Q: How does a binder grip a surface where greasy side chains lie among charged ones? The target is coiled-coil domain-containing protein 84 from Crassostrea gigas, possibly one domain of it, and the design is a 74-residue minibinder.

Target: MFTQFQFCQLCRLNHKKKRKHIYSIRHQNVVNNILEKYLRKVTEARSNLKSPQIHNAQFERGAKFWCHFCVEEELKHMELDTCTVKYGGLIEHIASYEHKRKMYNFFYENKVDETKRHPDLFHMPEEELKKFKEKVAIQAKEYDSGNREELEKSAEKIRQTDALRNQVVQSHHFSTLKVCGA

Starting binder: QEELSDDDKFLKRALALIAALKASNRLNALAYGGYYAGGEDDEDYQPYYPPGLQLYYLNNEDDDDKPPPQPYYQ

Here is the predicted structure of the unmutated complex.
Amino acid sequence: MFTQFQFCQLCRLNHKKKRKHIYSIRHQNVVNNILEKYLRKVTEARSNLKSPQIHNAQFERGAKFWCHFCVEEELKHMELDTCTVKYGGLIEHIASYEHKRKMYNFFYENKVDETKRHPDLFHMPEEELKKFKEKVAIQAKEYDSGNREELEKSAEKIRQTDALRNQVVQSHHFSTLKVCGA
Amino acid sequence: QEELSDDDKFLKRALALIAALKASNRLNALAYGGYYAGGEDDEDYQPYYPPGLQLYYLNNEDDDDKPPPQPYYQ
């Protein structure tokens, strides 16, 4: 049976080699590059586990990353009401069950050599995510409390300025009305 | 409290794996990849067209912000 060209999403090319393509040097080199880049990404995210970074709500809002294991785009950060947790989205993703399942499938489908199969380097236990979220909850509350206090101070200053401006305007209107007889 | 040995163990293992992945690709380039992987006599391979999209993906170094989401291949 003649075979048509098949598209390899990882290599971004068409081929007729069927499953032989997966064992090719070309494909294995691409897989190695993907694993390296992903591991660097996980390592950077893990540096935030002990000391979560809380930023203002506009910090890299909507920023995304691509997960080659899950074949999907995910939010890089955790976007809360009043703040953004750096790498929070990435941390939640690499701790998810679906990510773990897709990671094992990726290793199997792409014939990743056993010496390169280190599942514990590419996913995160739920216990570590739980600890991270507990720290985030505390720090986010502190951030929110500080923000609300500052906003209340600023709003009071604005109300005071507006009240003064209104007094000036009202005084001017009375003067104009009184002079109309002229 | 410090998370000394666990973080250090992860980092050491991560660096070791990165080095192994790079060494594997370098050996392939010296033996096969630099000459044969880029060779034009591999008739069982064709670049996906349109070429501009192919070059875009090959030239991106950072997976975090690029490339765009993969469409379903039907």
């Amino acid at each position: 049976m003649f075979t048509q060209f098949q598209f390899c999403q990882l290599c971004r090319l068409n081929h007729k080699k069927k499953r032989k393509h997966i064992y090719s040097i070309r494909h294995q080199n691409v897989v190695n590059n993907i694993l390296e880049k992903y591991l660097r990404k996980v390592t950077e995210a893990r540096s935030n586990l002990k000391s979560p970074q809380i930023h203002n709500a506009q910090f890299e809002r909507g920023a995304k990353f691509w997960c080659h294991f899950c074949v999907e785009e995910e939010l890089k950060h955790m976007e809360l009401d009043t703040c953004t947790v750096k790498y929070g989205g990435l941390i939640e993703h690499i701790a998810s069950y679906e990510h773990k399942r897709k990671m094992y499938n990726f290793f199997y489908e792409n014939k990743v050599d056993e010496t390169k199969r280190h599942p514990d380097l590419f996913h995160m236990p739920e216990e570590e995510l739980k600890k991270f979220k507990e720290k985030v909850a505390i720090q986010a509350k502190e951030y929110d409390s500080g923000n609300r206090e500052e906003l209340e101070k600023s709003a009071e200053k604005i109300r005071q300025t507006d009240a003064l401006r209104n007094q000036v305007v009202q005084s001017h209107h009375f003067s104009t009305l009184k002079v109309c007889g002229a | 409290q410090e998370e000394l040995s666990d973080d250090d163990k992860f980092l050491k293992r991560a660096l070791a794996l990165i080095a192994a992945l790079k060494a594997s690709n370098r050996l392939n380039a010296l033996a096969y990849g630099g000459y044969y992987a880029g060779g034009e006599d591999d008739e069982d391979y064709q670049p996906y067209y349109p070429p501009g999209l192919q070059l875009y993906y090959l030239n991106n170094e950072d997976d975090d912000d690029k490339p765009p989401p993969q469409p379903y291949y039907q």

A: It has to cover nonpolar patches while leaving polar groups with partners or water. Here the binder's first helix lies against target helices, while its loops and second helix reach strands and loops. All structures and binding outcomes are computed, with none measured.

Q: Every replacement I name is in the binder. Might L21I with P47E weaken binding?

A: Yes, it is predicted to be weaker. Binder I21 still meets target N32, L35, E36 and K116, while position 47 gives up only a faint contact with target N14. Binder K22 loses packing against target E36, and binder N25 loses its hold on target N29. Isoleucine's branch near the backbone may unsettle the helix, but the two replacements cannot be separated. The start remains the running best.

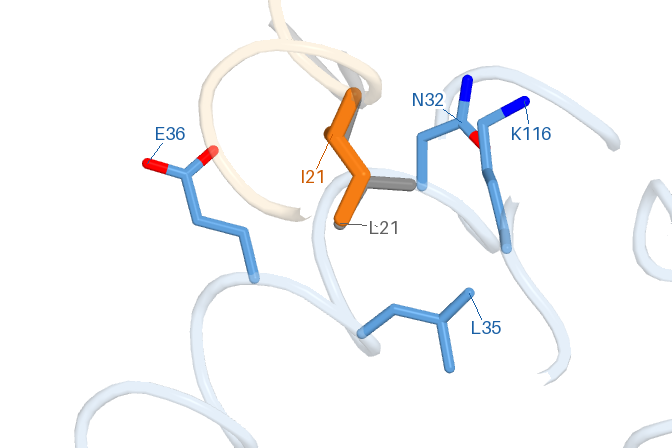
L21I with target N32, L35, E36 and K116, showing the old side chain in gray, the new in orange and the target's residues in blue. Only one of the repeated predictions is pictured each time, with dashes for its possible hydrogen bonds; the text goes by what most predictions agree on, which may be fewer bonds.

Q: Up, down or flat: how does A37L affect binding?

A: Flat, by prediction. Neither side chain at this loop position makes lasting contact, so the added bulk probably has nothing to cover. Binder P69 gains packing on target R12, but the mutant is set aside.

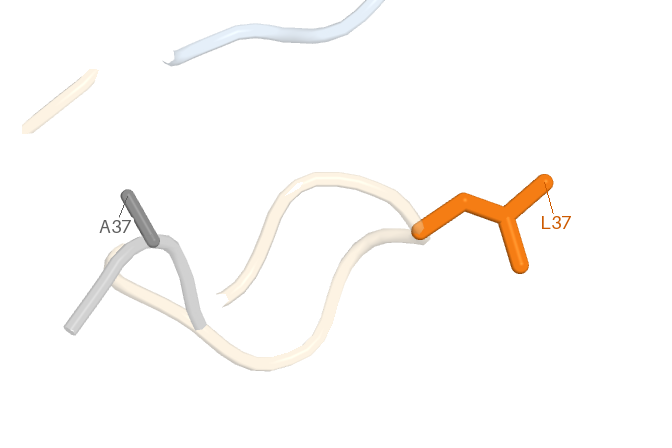
A37L, with the old binder laid onto the new pose and no target residue close enough to draw.

Q: What's the verdict on G39P with Q70P?

A: Neutral, with predicted binding unchanged. Binder Q70 only grazes target Q9, and neither proline engages the target. Binder D65 gains a backbone hydrogen bond with target W66, without evident benefit. Neither replacement is kept.

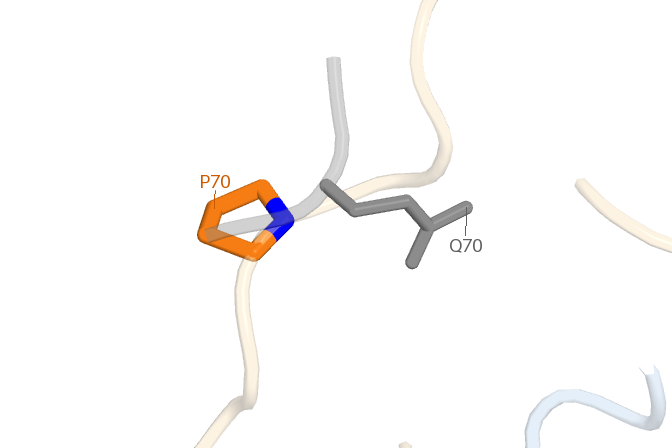
Q70P, with the old binder overlaid on the new pose and no target residue in range.

Q: Consider P50D with E61I. Does it raise, lower or preserve binding?

A: Preserves it, in the model. Binder position 50 stays free of the target. Position 61 goes from brushing target K37 to hydrogen bonding with it through the binder's backbone, which does not call for isoleucine specifically. The running best stands.

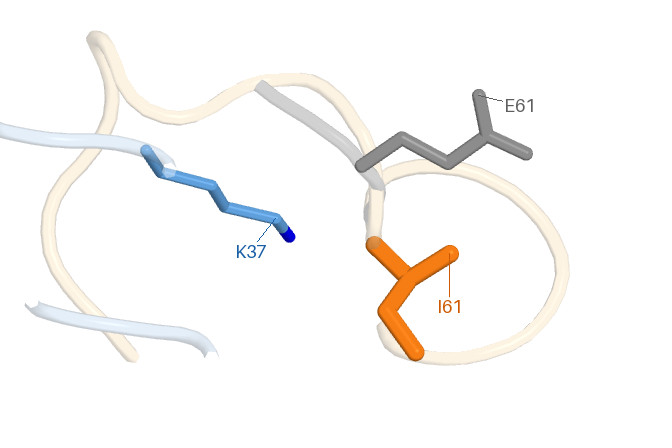
E61I with target K37.

Q: True or false: with R13K and P69R, the binder no longer binds as well as the running best.

A: False; it is expected to bind about as well. Binder K13 keeps the salt bridge to target D120 and packing on L121, suggesting that either long, positive side chain serves. Position 69 has no settled partner before or after. Neither replacement carries forward.

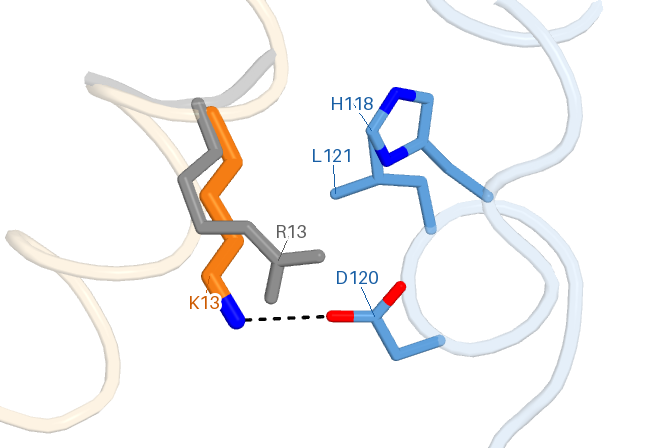
R13K with target H118, D120 and L121.

Q: Could you tell me whether N28S with D63Y makes a weaker binder?

A: Not weaker, just equivalent in the predictions. The shorter serine loses a hydrogen bond to target N29 and most contact with I25. Binder Y63 gains packing and a backbone hydrogen bond with target R12. Gains may offset losses, and the pair is left behind.

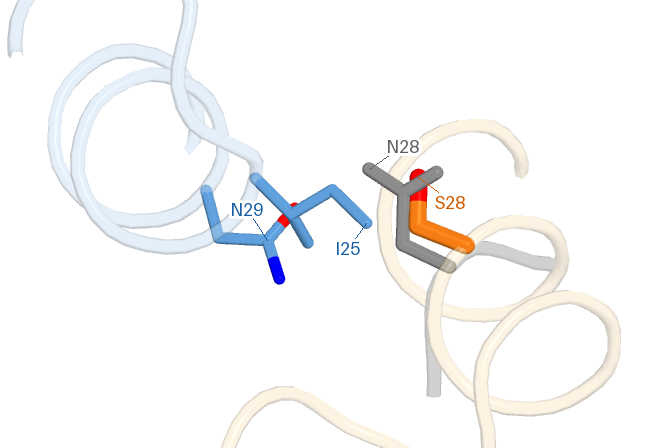
N28S with target I25 and N29.

Q: Up, down or flat for Y48V?

A: Up: predicted binding improves, and this becomes the running best. Binder Y48 rests on target F7 alone, whereas valine also reaches L13 and N14. The compact side chain may let the loop settle closer to the target's strand. Distant changes could contribute too: binder N60 gains contacts with target N33 and K37, although binder D7 loses its salt bridge to target K50.

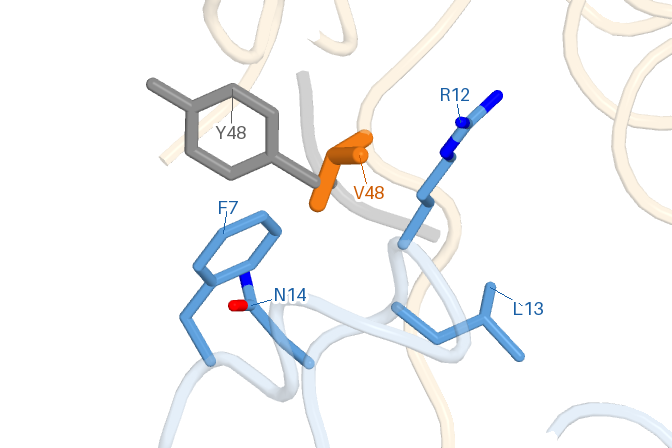
Y48V with target F7, R12, L13 and N14.

Q: What's the verdict on adding K22E and D44I?

A: Unfavourable, with weaker computed binding, so both are dropped. Binder E22 pairs with target R40 but sits near the like charge of target E36, exchanging one repulsion for another. Binder I44 loses aspartate's salt bridge to target K17 and backbone hydrogen bond with K16, and neighbouring binder Y45 and Q46 lose packing. The disturbed loop is a plausible cause, though neither replacement is isolated.

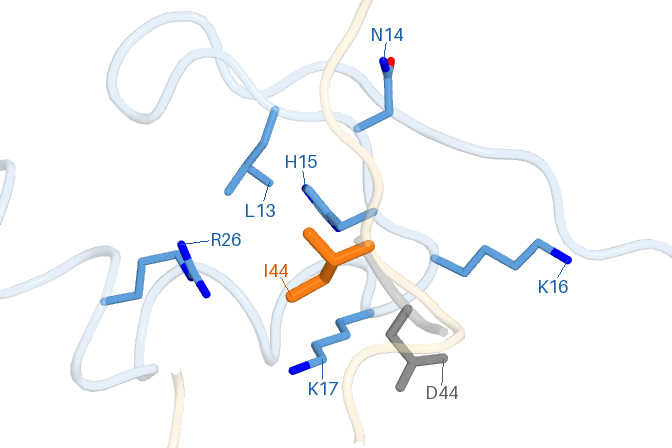
D44I with target L13, N14, H15, K16, K17 and R26.

Q: Consider L17W. Does it raise, lower or preserve binding?

A: Lowers it, by prediction. Binder L17 nestles among target L39, K116, H118, L121 and F122. Tryptophan keeps most of these and reaches target R117, but loses L39. Its broad ring probably fits this hollow less well, so leucine stays.

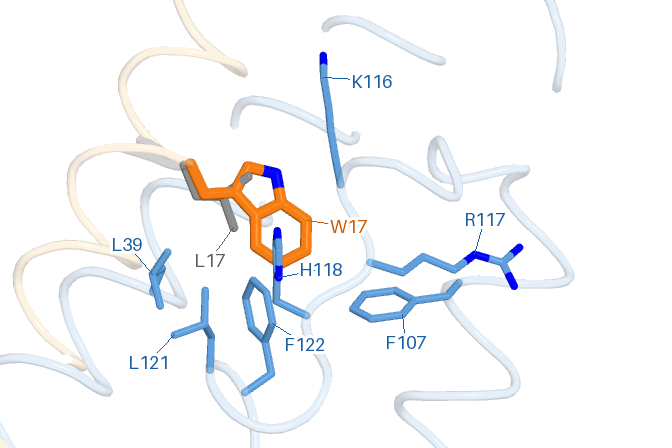
L17W with target L39, F107, K116, R117, H118, L121 and F122.

Q: True or false: P68H binds less well than the running best.

A: True, it is modelled to bind less well. Binder P68 lies against target R12 and W66, while histidine only skims Q9 and W66. Binder D62 also loses its salt bridge to target R12. Proline's rigid ring may both suit the tryptophan surface and steady the loop, and it is retained.

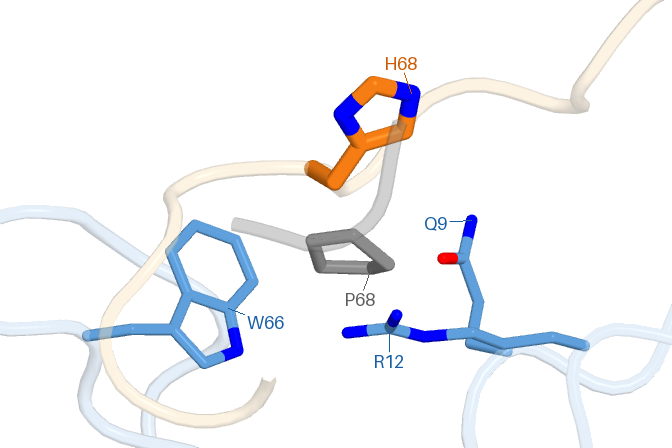
P68H with target Q9, R12 and W66.

Q: I wonder whether Q46T weakens the binder.

A: No, the prediction is equivalent, and glutamine stays. Both residues rest against target F5 and make a backbone-to-backbone hydrogen bond with target N14. That bond uses no side-chain atoms, which may explain the tolerance.

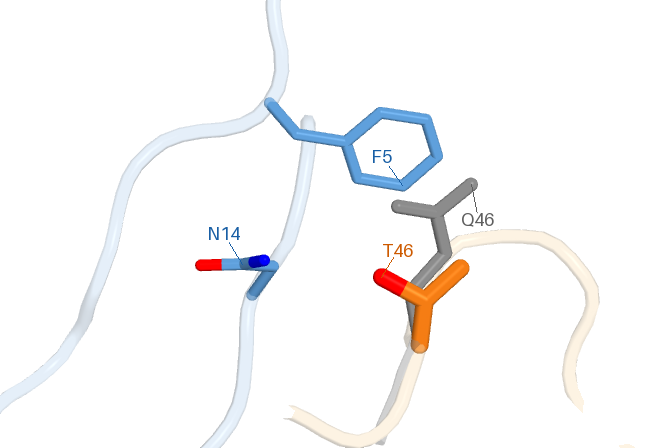
Q46T with target F5 and N14.

Q: Up, down or flat for Y35D?

A: Flat, as computed. Aspartate gives up tyrosine's packing on target N29, but binder Y36 takes up contact there, possibly compensating. The replacement is not adopted.

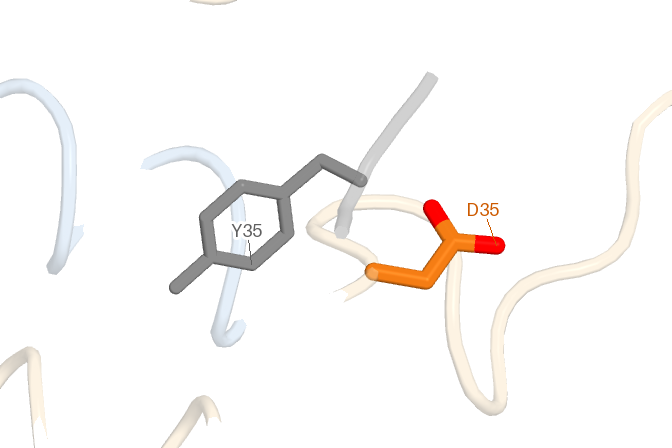
Y35D, with the old binder superimposed on the new pose and no target residue near enough to show.

Q: And the verdict on Y36K with D62S?

A: Neutral: expected binding is unchanged, as is the running best. Position 36 loses only a glancing contact with target R26. Binder S62 forfeits salt bridges to target R12 and K37 but keeps the backbone hydrogen bond to K37. New contacts, including a hydrogen bond from binder Y49 to target R12, may make up the difference.

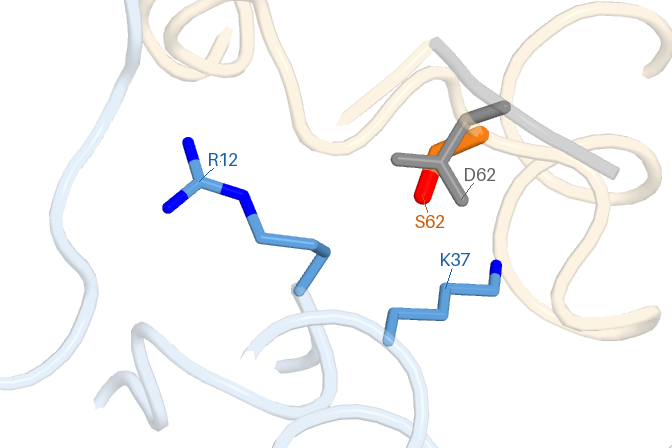
D62S with target R12 and K37.

Q: Consider L21Q with Q46G. Is binding raised, lowered or preserved?

A: Lowered greatly, in the prediction, and both are discarded. The binder cannot be placed reliably, so its new contacts are unknown. Glutamine puts a polar group where binder L21 meets target N32, L35, E36 and K116. Glycine removes the side chain beside target F5 and may loosen the backbone pairing with N14. Either or both could be responsible.

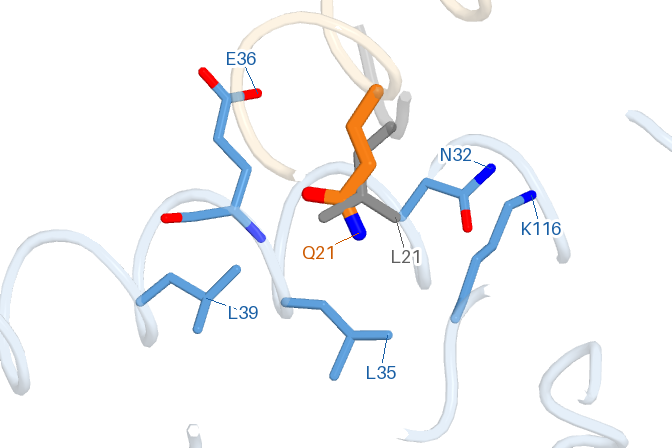
L21Q with target N32, L35, E36, L39 and K116.

Q: True or false: with S24E and Q54F, binding falls short of the running best.

A: False; it is predicted to bind better, and both join Y48V in the running best. Binder S24 hardly reaches target N32 and K116, whereas glutamate hydrogen bonds to the first and forms a salt bridge with the second. Binder F54 trades a hydrogen bond to target R12's backbone for packing on C11, R12 and V30. Charge pairing and nonpolar burial both look useful, but neither can take sole credit.

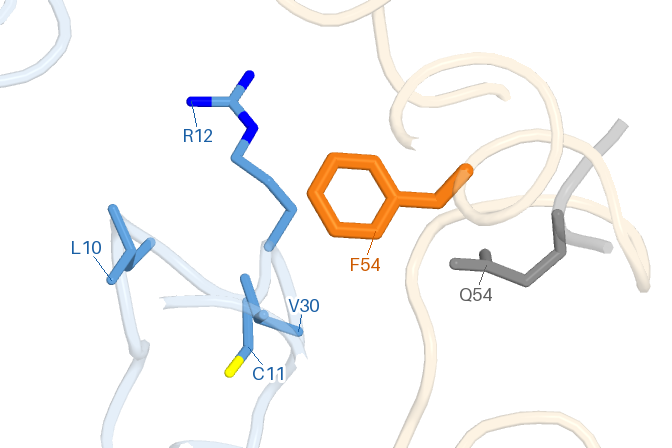
Q54F with target L10, C11, R12 and V30, the old binder laid onto the new pose.

Q: Might E61L make this a weaker binder?

A: Yes, weaker by prediction, so glutamate stays. In the running best, binder E61 packs against target R40 and forms a salt bridge with it, despite target E36 nearby. Leucine finds no stable partner, and binder Y57 loses contacts with target K37 and H68. The earlier mutant containing E61I is neutral, but its parent lacks that bridge, so the charge's value probably depends on how the loop sits.

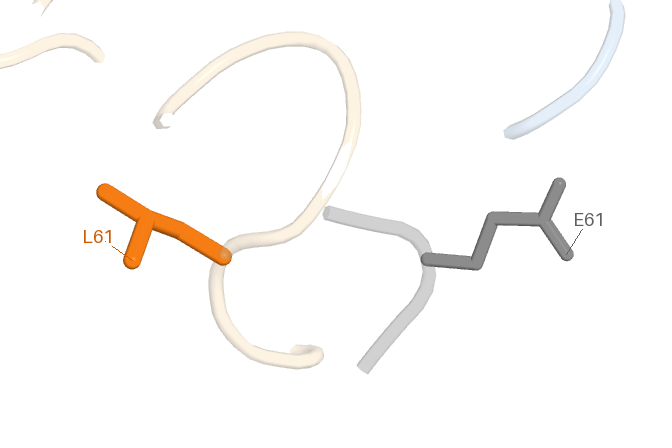
E61L, with the old binder overlaid on the new pose and no target residue within drawing distance.

Q: Up, down or flat for D7T?

A: Flat, in the model. By now binder D7 only brushes target R46 and K50, so there seems little to lose when threonine disengages. It is not kept.

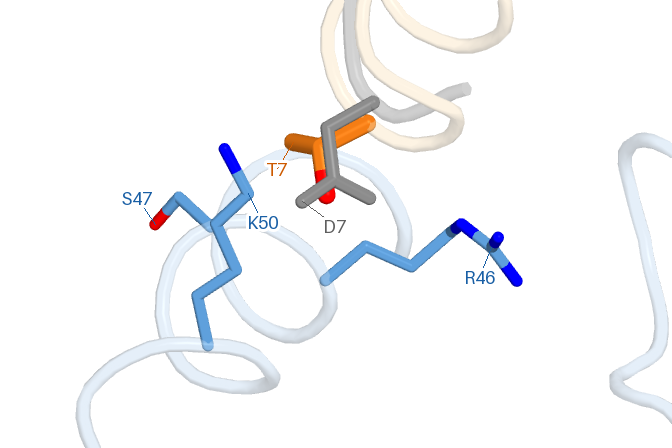
D7T with target R46, S47 and K50.

Q: What's the verdict on Q46M?

A: Neutral, with computed binding unchanged. Methionine keeps the packing on target F5 and N14 and the backbone pairing with N14. Glutamine's additional hydrogen bond to N14 disappears, apparently at little cost. The running best holds.

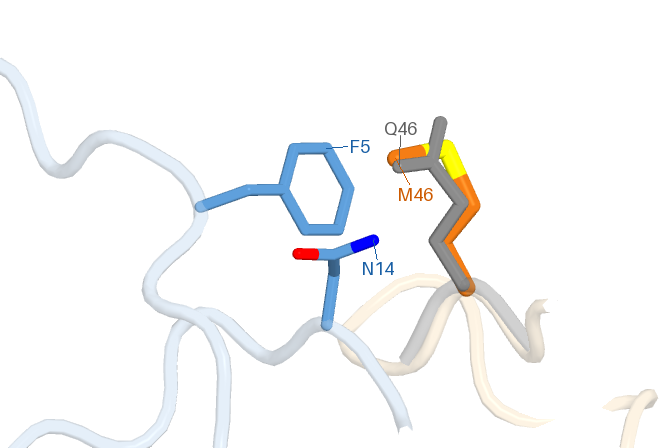
Q46M with target F5 and N14.

Q: Which design is best overall?

A: The one carrying Y48V, S24E and Q54F. It is predicted to bind far better than the start, with a confidently modelled interface.

Final binder: QEELSDDDKFLKRALALIAALKAENRLNALAYGGYYAGGEDDEDYQPVYPPGLFLYYLNNEDDDDKPPPQPYYQ

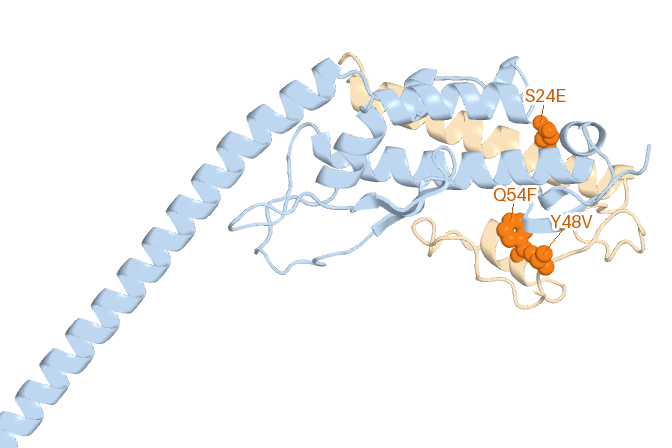
The whole final complex, with the target pale blue, the binder pale orange and the side chains that differ from the start as orange spheres.

Q: What does this target want from a binder?

A: The predictions favour a nonpolar helix face, with binder F10, L17, I18 and L21 covering the patch around target L35, L39, L121 and F122. Leucine is preferred over tryptophan at 17 and is the safest choice at 21, though both alternatives there come with a second replacement. Polar partners line that face: arginine or lysine at binder 13 for target D120, binder E24 for target K116 and N32, and binder N25 for target N29, N32 and N33.

Beyond that helix, they favour compact valine at binder 48, which ends up against target R12, and, together with E24, phenylalanine at 54 near target C11 and V30. Binder 46 accepts glutamine, threonine or methionine, each preserving the backbone pairing with target N14. Worth retaining are binder D44 opposite target K17, binder E61 where it reaches target R40, and binder P68 against target W66.

The predictions discourage extra bulk at binder 17, greasy substitutes for those paired acids, and glutamine at 21 combined with glycine at 46. Changing loop side chains that never reach the target brings no predicted gain.